Side-chain changes in an antibody Fv against a Pectobacterium plasmid stabilization protein

The starting design is an antibody Fv modelled against a plasmid stabilization protein from Pectobacterium. Its heavy chain sits mainly over the C-terminal tail of the target sequence, while its light chain covers neighbouring strands and helps enclose the end of that tail.

Target sequence: MSSCKKSEAGRERPPDKIKLTPLAQRDLEAIYLYGLQHFNEESANTYLETIEHAFSAIRHNKIGIERKELGPGLYSFPVARHTLFFLYETDSVIVVRILHQSQGIVRHLKWL

Starting design: VH: QVQLQESGPGLVKPSETLSLTCTVSGFSVSDYDWHWVRQAPGKGLEWLGVIYSDGETNYNTPFTSRLTISVDTSKNQFSLKLSSVTAADTAVYYCARFNKPAIDHWGQGTLVTVSS VL: EIVLTQSPDFQSVTPKEKVTITCRASQSVSFLLHWYQQKPDQSPKLLIKHADTLASGIPSRFSGSGSGTDFTLTINSLEAEDAATYYCQQSLTPPATFGQGTKLEIK

Predicted complex (target, then binder):
């Protein structure tokens, strides 16, 4: 993906982007390693691509469910057997965690 | 509009307990994480601890044995108690709201002096 | 604990000049570095969140950049009202820590 878009407010570059917290990055790596361990490289790559397509989808604004009980501005979006948790910011989407459906949400969303 | 107001005694004797309350207006105290930060005269900012929206706490290491942060949802307040104070605890104390990923509102601050 | 070191500690500046303040972390904080402004006798105010995003209501002359260990706050065309002490703060891991502060004075 290489396109650069102008914003409607006259602001230039960069394009909307995904930022992963260090914990979200570890979540993604763990998901990939699990796929390698229990299936094969092709399956792990396909699952990762599914998650990356979800990253692109949430950049198009407000397609997740706002989770006000977890804090204002926090959104979730289900993808396969995981749920993305993220914040919308002016020029980016911050992915906070990528949790398996079976994981406890509140315990995993405290940072600081 | 969001407002945070610290209240409590401005003077505390050594070895006693410093007790402050932060009154929250405009939002429910149950909806956010709440922090205490202090600033000794002429010095920088020092984080004391947080109480999360679920009631759990996390305290900065030097204060773990002396600090208690608590919430009273019926009064829409959260509180600080710091026991066994010394002159080194003289500071302006701020309550603050954590709205992921940052502290976005600070109280007015209240000076607490520890003196005989 | 992550130590944040700001530079300079103090700077006397002329209105309309560009001002640059740096913050160096003792270990990576990714993009989880924030900037606060504290005017004399006032509480801190959030200026920049997660390295590069202006907080609501902050004038566009303020900007932030950096990631990892090296961060910069920039004030383009300084105004007299910008005389204050500026703090960086990391929120990657407890305890939350602040830089020692950078005091800006006019003239």

Numbering runs sequentially along each chain and follows no antibody scheme. None of these binders has been made or tested, so all structures and binding effects are predictions.

Target Leu112 rests among heavy-chain His35 and Phe98 and light-chain Ser91, Pro94 and Ala96. Nearby, target Lys110 lies against heavy-chain Tyr52 and forms salt bridges with heavy-chain Asp54 and Glu56. Over the strands, light-chain Phe31 lies beside target Ile94, and light-chain Lys49 and Asp52 pair with target Glu89 and Lys19, respectively. Each variant is compared with the baseline, meaning the best design so far.

Say we engineer light-chain F31D into the binder. Gain, loss, or no real change in predicted binding?

Prediction: A large loss. Phe31, in CDR-L1, lies across target Lys19, Leu20, Thr21 and Ile94. With aspartate there, the binder cannot be placed reliably. A short, charged side chain probably cannot replace the ring's broad nonpolar surface, even with a lysine nearby.

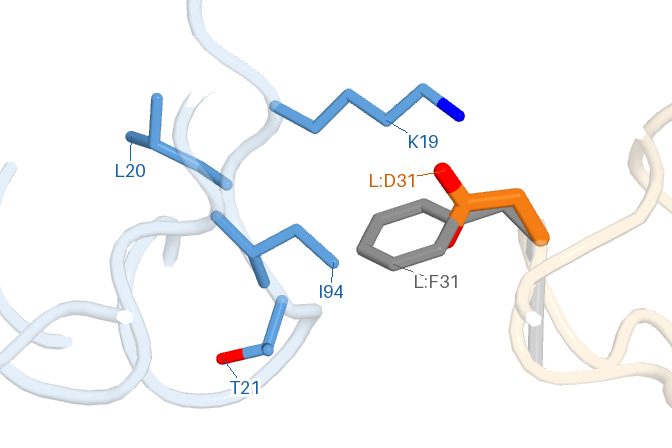
Light-chain F31D is laid onto the earlier design's pose, with the old side chain gray, the new one orange, and target Lys19, Leu20, Thr21 and Ile94 blue. Throughout, dashed lines are the polar contacts of just the one model drawn; the discussion ignores those that don't recur across predictions.

Does heavy-chain F98G disrupt the binder's modelled association with the target?

Prediction: Yes, association is disrupted. Phe98, in CDR-H3, presses against target Leu112, and the glycine variant has no dependable pose. Removing the ring likely opens the enclosure around that leucine and may make the loop more flexible.

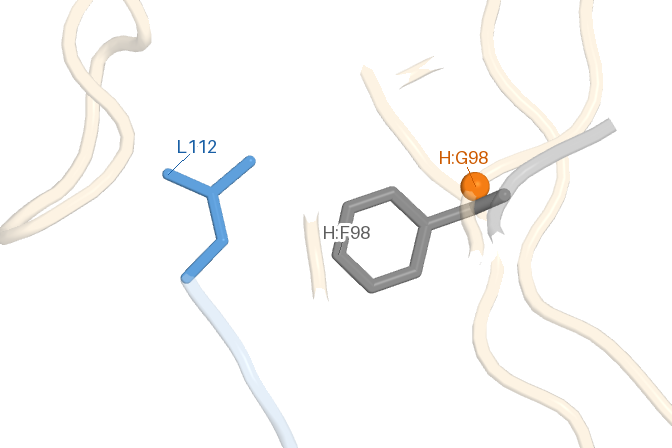
Heavy-chain F98G is shown beside target Leu112.

Would you expect heavy-chain N58Y to loosen this binder's hold on the target?

Prediction: Yes, it loosens greatly. Asn58, in CDR-H2, makes no consistent target contact, and the tyrosine variant's placement is uncertain. The contacts do not explain this result.

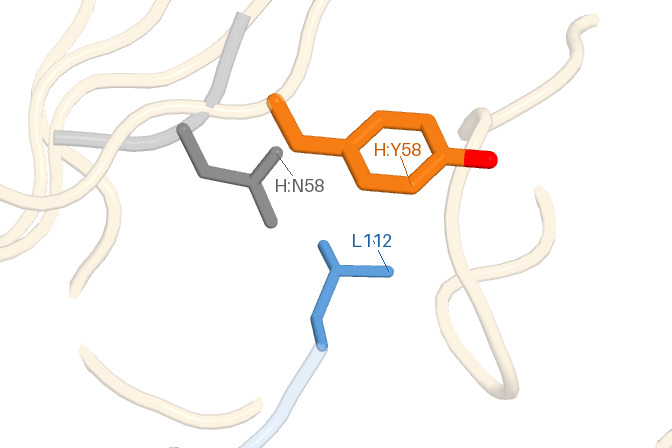
Heavy-chain N58Y is shown with target Leu112.

Is predicted binding diminished in the light-chain L92V variant?

Prediction: No; it is enhanced. Leu92, in CDR-L3, touches Pro22 in a target helix, whereas the shorter valine makes no lasting contact in this model. That does not account for the gain, though a beta-branched residue might suit the loop's shape. L92V joins the baseline.

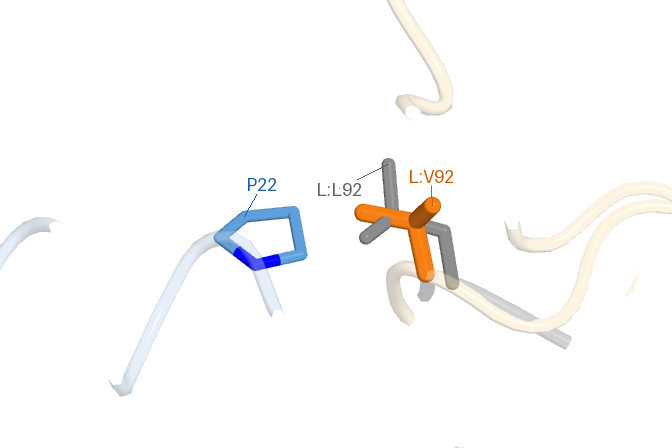
Light-chain L92V is shown near target Pro22.

Is the light-chain P94I variant expected to bind more tightly than the baseline?

Prediction: No, binding is essentially unchanged. At this CDR-L3 position, proline and isoleucine both offer a nonpolar surface to target Leu112. The baseline keeps proline.

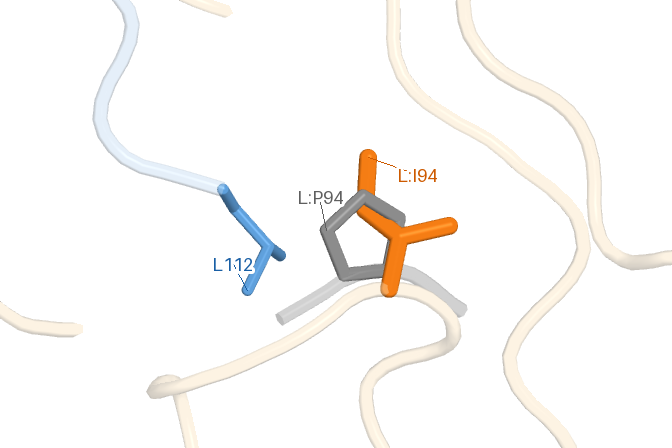
Light-chain P94I is shown beside target Leu112.

Say we introduce heavy-chain N99Y. Gain, loss, or no real change in computed binding?

Prediction: A gain. Asn99, in CDR-H3, has no regular partner on the target, but tyrosine reaches the target loop at Pro72 and Gly73. Aromatic rings fit well against proline and exposed glycine backbone, which may explain the benefit. Heavy-chain Asp33 also meets Pro72, and heavy-chain Lys100 gains contact with target Glu89 and a hydrogen bond to the backbone of target Tyr88. Meanwhile, light-chain Phe31 leaves target Leu20 and Thr21, and light-chain His50 leaves target Ile94. N99Y is carried forward with L92V.

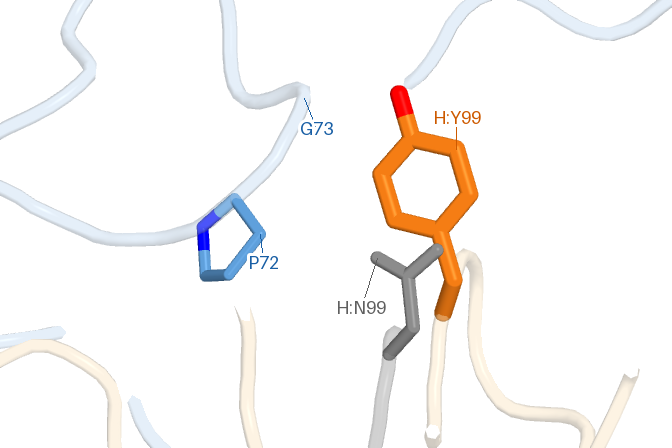
Heavy-chain N99Y is shown with target Pro72 and Gly73.

On this baseline, does light-chain P94I disrupt the modelled association?

Prediction: Yes, association is disrupted. Pro94 now has no persistent target contact, and isoleucine reaches target Leu112. Light-chain Phe31 regains target Thr21, but heavy-chain Asp33 and Tyr99 lose target Pro72 and Gly73, respectively. The larger side chain may shift a fit that now relies on that target loop, which would explain why the same change is neutral before N99Y.

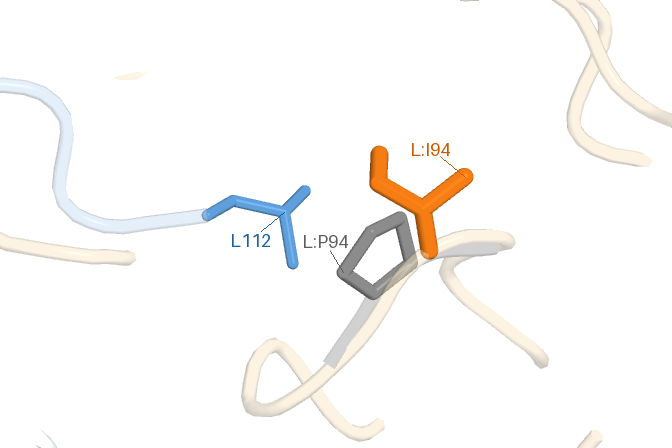
Light-chain P94I is shown near target Leu112, with the old binder laid onto the new pose.

Would you expect heavy-chain D54A to loosen the binder's hold?

Prediction: Yes, it loosens sharply. Asp54, in CDR-H2, rests against target His108 and forms a salt bridge with target Lys110; alanine keeps neither interaction. Contacts around target Pro72 also rearrange, with heavy-chain Asp31 replacing Asp33. Losing the charge pair is the likely main cost.

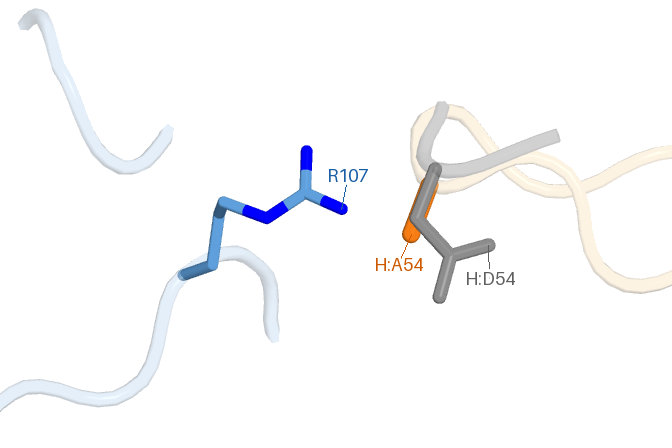
Heavy-chain D54A is shown with target Arg107, with the old binder laid onto the new pose.

Is computed binding diminished in the heavy-chain Y52I variant?

Prediction: Yes, greatly diminished. Tyr52, in CDR-H2, lies along target His108 and Lys110, and the isoleucine variant settles into no trustworthy pose. Isoleucine is hydrophobic, but probably lacks the reach and flat face this stretch of the tail calls for.

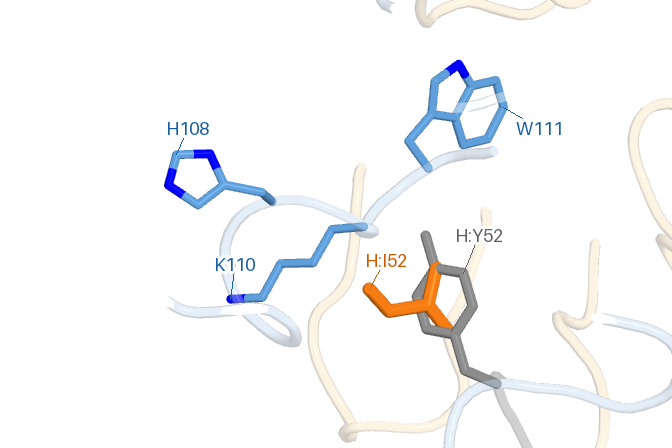
Heavy-chain Y52I is shown with target His108, Lys110 and Trp111.

Is the heavy-chain Y99T variant predicted to bind more tightly than the baseline?

Prediction: No; binding is much weaker. Threonine still touches target Pro72 but misses Gly73. Heavy-chain Asp33 loses Pro72, and heavy-chain Ser53 and Asp54 lose target His108, although the light chain adds contacts with target Leu20 and Pro22. With both asparagine and threonine faring worse than tyrosine, the ring's span appears to matter.

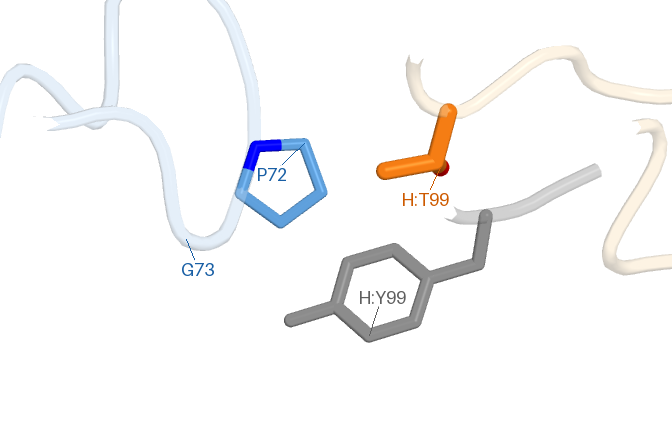
Heavy-chain Y99T is shown beside target Pro72 and Gly73.

Say we engineer heavy-chain Y52Q into the binder. Gain, loss, or no real change in predicted binding?

Prediction: A large loss. Glutamine removes the ring that lies against target His108 and Lys110, and the variant's position on the target is unresolved. A flexible polar side chain seems no better a substitute than a branched nonpolar one.

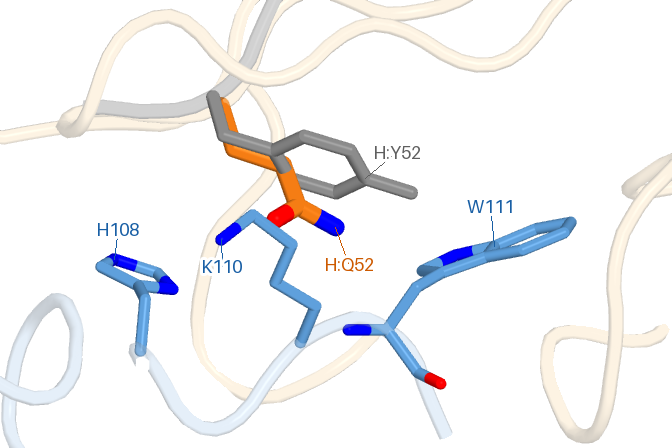
Heavy-chain Y52Q is laid onto the earlier design's pose beside target His108, Lys110 and Trp111.

Does heavy-chain D54H disrupt the computed association?

Prediction: Yes, severely. Histidine touches target Val106 and Lys110, but aspartate's salt bridge and its contact with target His108 are gone, as is the hydrogen bond from heavy-chain Ser53 to His108. Together with D54A, this suggests that the position needs negative charge more than bulk.

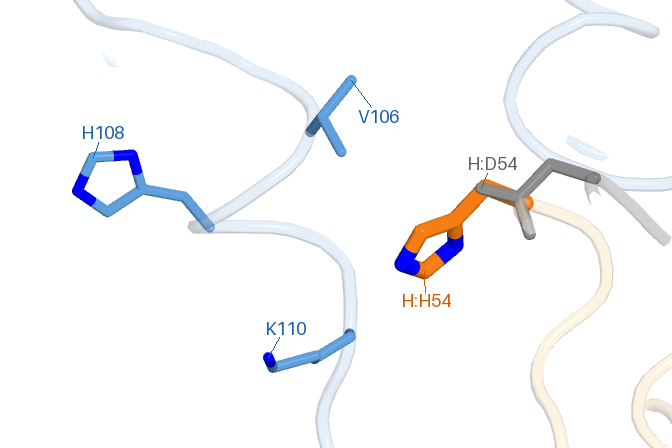
Heavy-chain D54H is shown with target Val106, His108 and Lys110.

Would you expect light-chain P94L to loosen the hold on the target?

Prediction: Yes, it loosens. Leucine reaches target Leu112, which proline does not consistently touch in this baseline, but heavy-chain Ser53 loses its hydrogen bond to target His108. As with isoleucine, added bulk here may disturb the fit elsewhere.

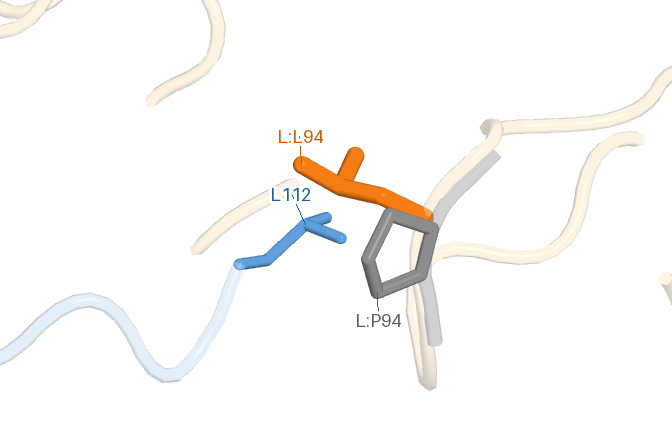
Light-chain P94L is shown near target Leu112, with the old binder laid onto the new pose.

Is modelled binding diminished in the light-chain D52L variant?

Prediction: Yes, greatly diminished. Asp52, in CDR-L2, forms a salt bridge with Lys19 on a target strand. No reliable pose emerges with leucine, which cannot pair with that charge, so the missing salt bridge is a plausible cause.

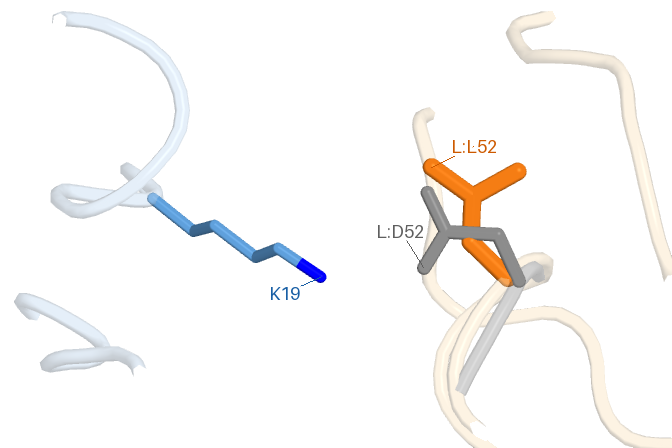
Light-chain D52L is laid onto the earlier design's pose beside target Lys19.

Is the heavy-chain P101L variant expected to bind more tightly than the baseline?

Prediction: Yes, it binds more tightly. In the baseline, Pro101 of CDR-H3 touches target Leu112. Leucine instead meets target Leu87 and Trp111, probably filling a hydrophobic patch between strand and tail. Heavy-chain Lys100 shifts its packing from target Leu87 to Tyr88, heavy-chain Glu56 gains a salt bridge with target Arg107, and light-chain Phe31 regains target Thr21. P101L joins L92V and N99Y in the baseline.

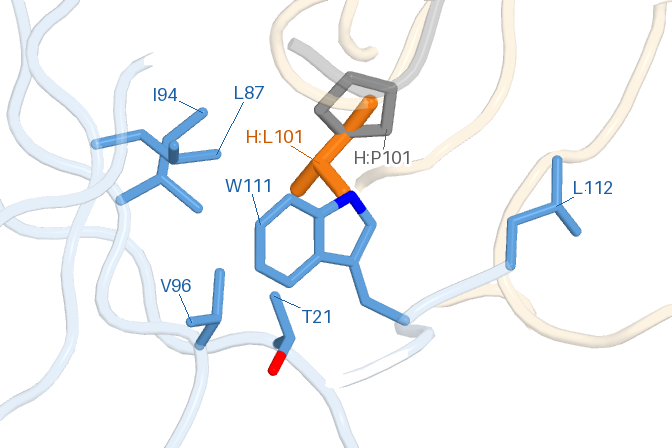
Heavy-chain P101L is shown among target Thr21, Leu87, Ile94, Val96, Trp111 and Leu112.

Say we introduce heavy-chain S53T. Gain, loss, or no real change in modelled binding?

Prediction: No real change. At this CDR-H2 position, both residues touch target Pro72. Threonine adds a hydrogen bond to target His108 without evident benefit, perhaps because it only replaces a bond to water. Serine stays.

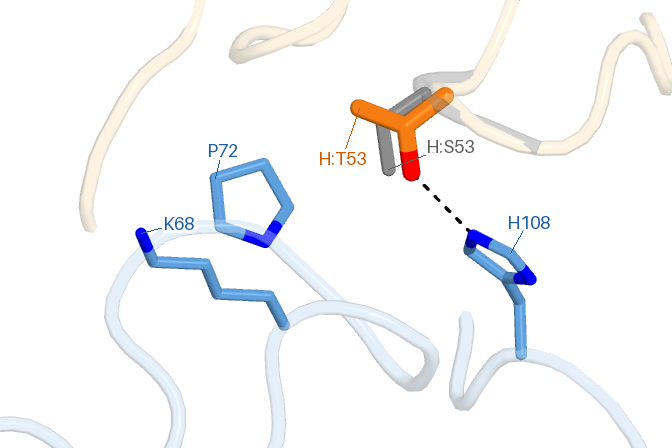
Heavy-chain S53T is shown with target Lys68, Pro72 and His108.

Does light-chain A96L disrupt the predicted association?

Prediction: Yes, association is disrupted. Ala96, in CDR-L3, already touches target Leu112, and leucine finds no further partner. The contacts alone leave the loss unexplained, though crowding is possible.

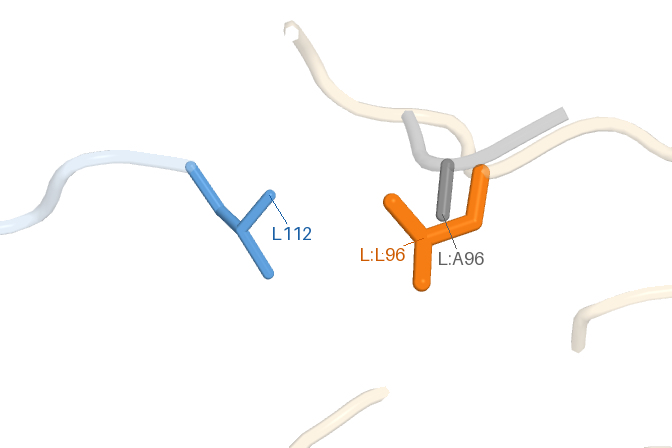
Light-chain A96L is shown beside target Leu112.

With heavy-chain Leu101 in place, would you expect heavy-chain Y52Q to loosen the binder's hold?

Prediction: Yes, it loosens. Tyr52 now lies against target His108, Lys110 and Leu112 and hydrogen-bonds to the Leu112 backbone. Glutamine only grazes target Lys110 and Trp111. Heavy-chain Val50 picks up Trp111, while heavy-chain Asp33 loses target Pro72. The penalty is milder than before, but again points to the value of tyrosine here.

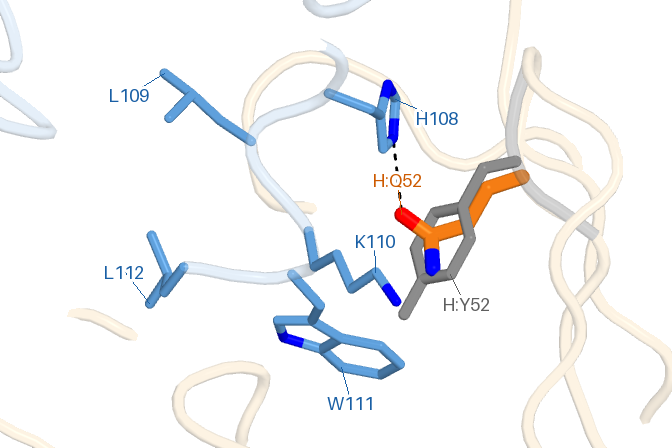
Heavy-chain Y52Q is shown along target His108, Leu109, Lys110, Trp111 and Leu112.

The best design overall combines light-chain L92V with heavy-chain N99Y and P101L. It is predicted to bind far better than the starting design, and its interface is modelled with confidence.

Final design: VH: QVQLQESGPGLVKPSETLSLTCTVSGFSVSDYDWHWVRQAPGKGLEWLGVIYSDGETNYNTPFTSRLTISVDTSKNQFSLKLSSVTAADTAVYYCARFYKLAIDHWGQGTLVTVSS VL: EIVLTQSPDFQSVTPKEKVTITCRASQSVSFLLHWYQQKPDQSPKLLIKHADTLASGIPSRFSGSGSGTDFTLTINSLEAEDAATYYCQQSVTPPATFGQGTKLEIK

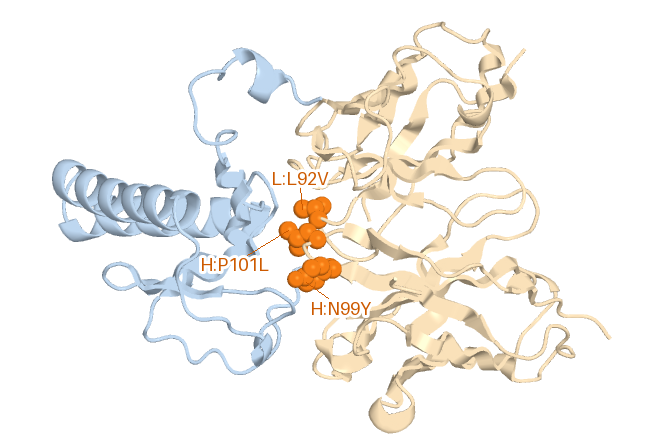
The whole final complex is shown with the target pale blue, the binder pale orange, and the side chains that differ from the start as orange spheres.

Along the target's basic tail, the predictions favor an aromatic ring flanked by acids: heavy-chain Tyr52 and Asp54 against target His108 and Lys110, with heavy-chain Glu56 pairing with target Arg107 and Lys110. In CDR-H3 they favor large aromatic or nonpolar side chains, with Phe98 on target Leu112, Tyr99 on target Pro72 and Gly73, and Leu101 on target Leu87 and Trp111.

On the light chain, they favor Phe31 across the target's strands and a negative charge at position 52, facing target Lys17 and Lys19. Compact residues suit CDR-L3, where the final model has Val92 touching target Pro22, and Pro94 and Ala96 beside target Leu112.

The predictions argue against removing the interface's aromatic rings, neutralizing the aspartates that face target lysines, enlarging light-chain positions 94 and 96, or placing tyrosine at heavy-chain position 58. An added contact is not enough by itself to improve predicted binding, so weigh each change against what happens across the rest of the interface.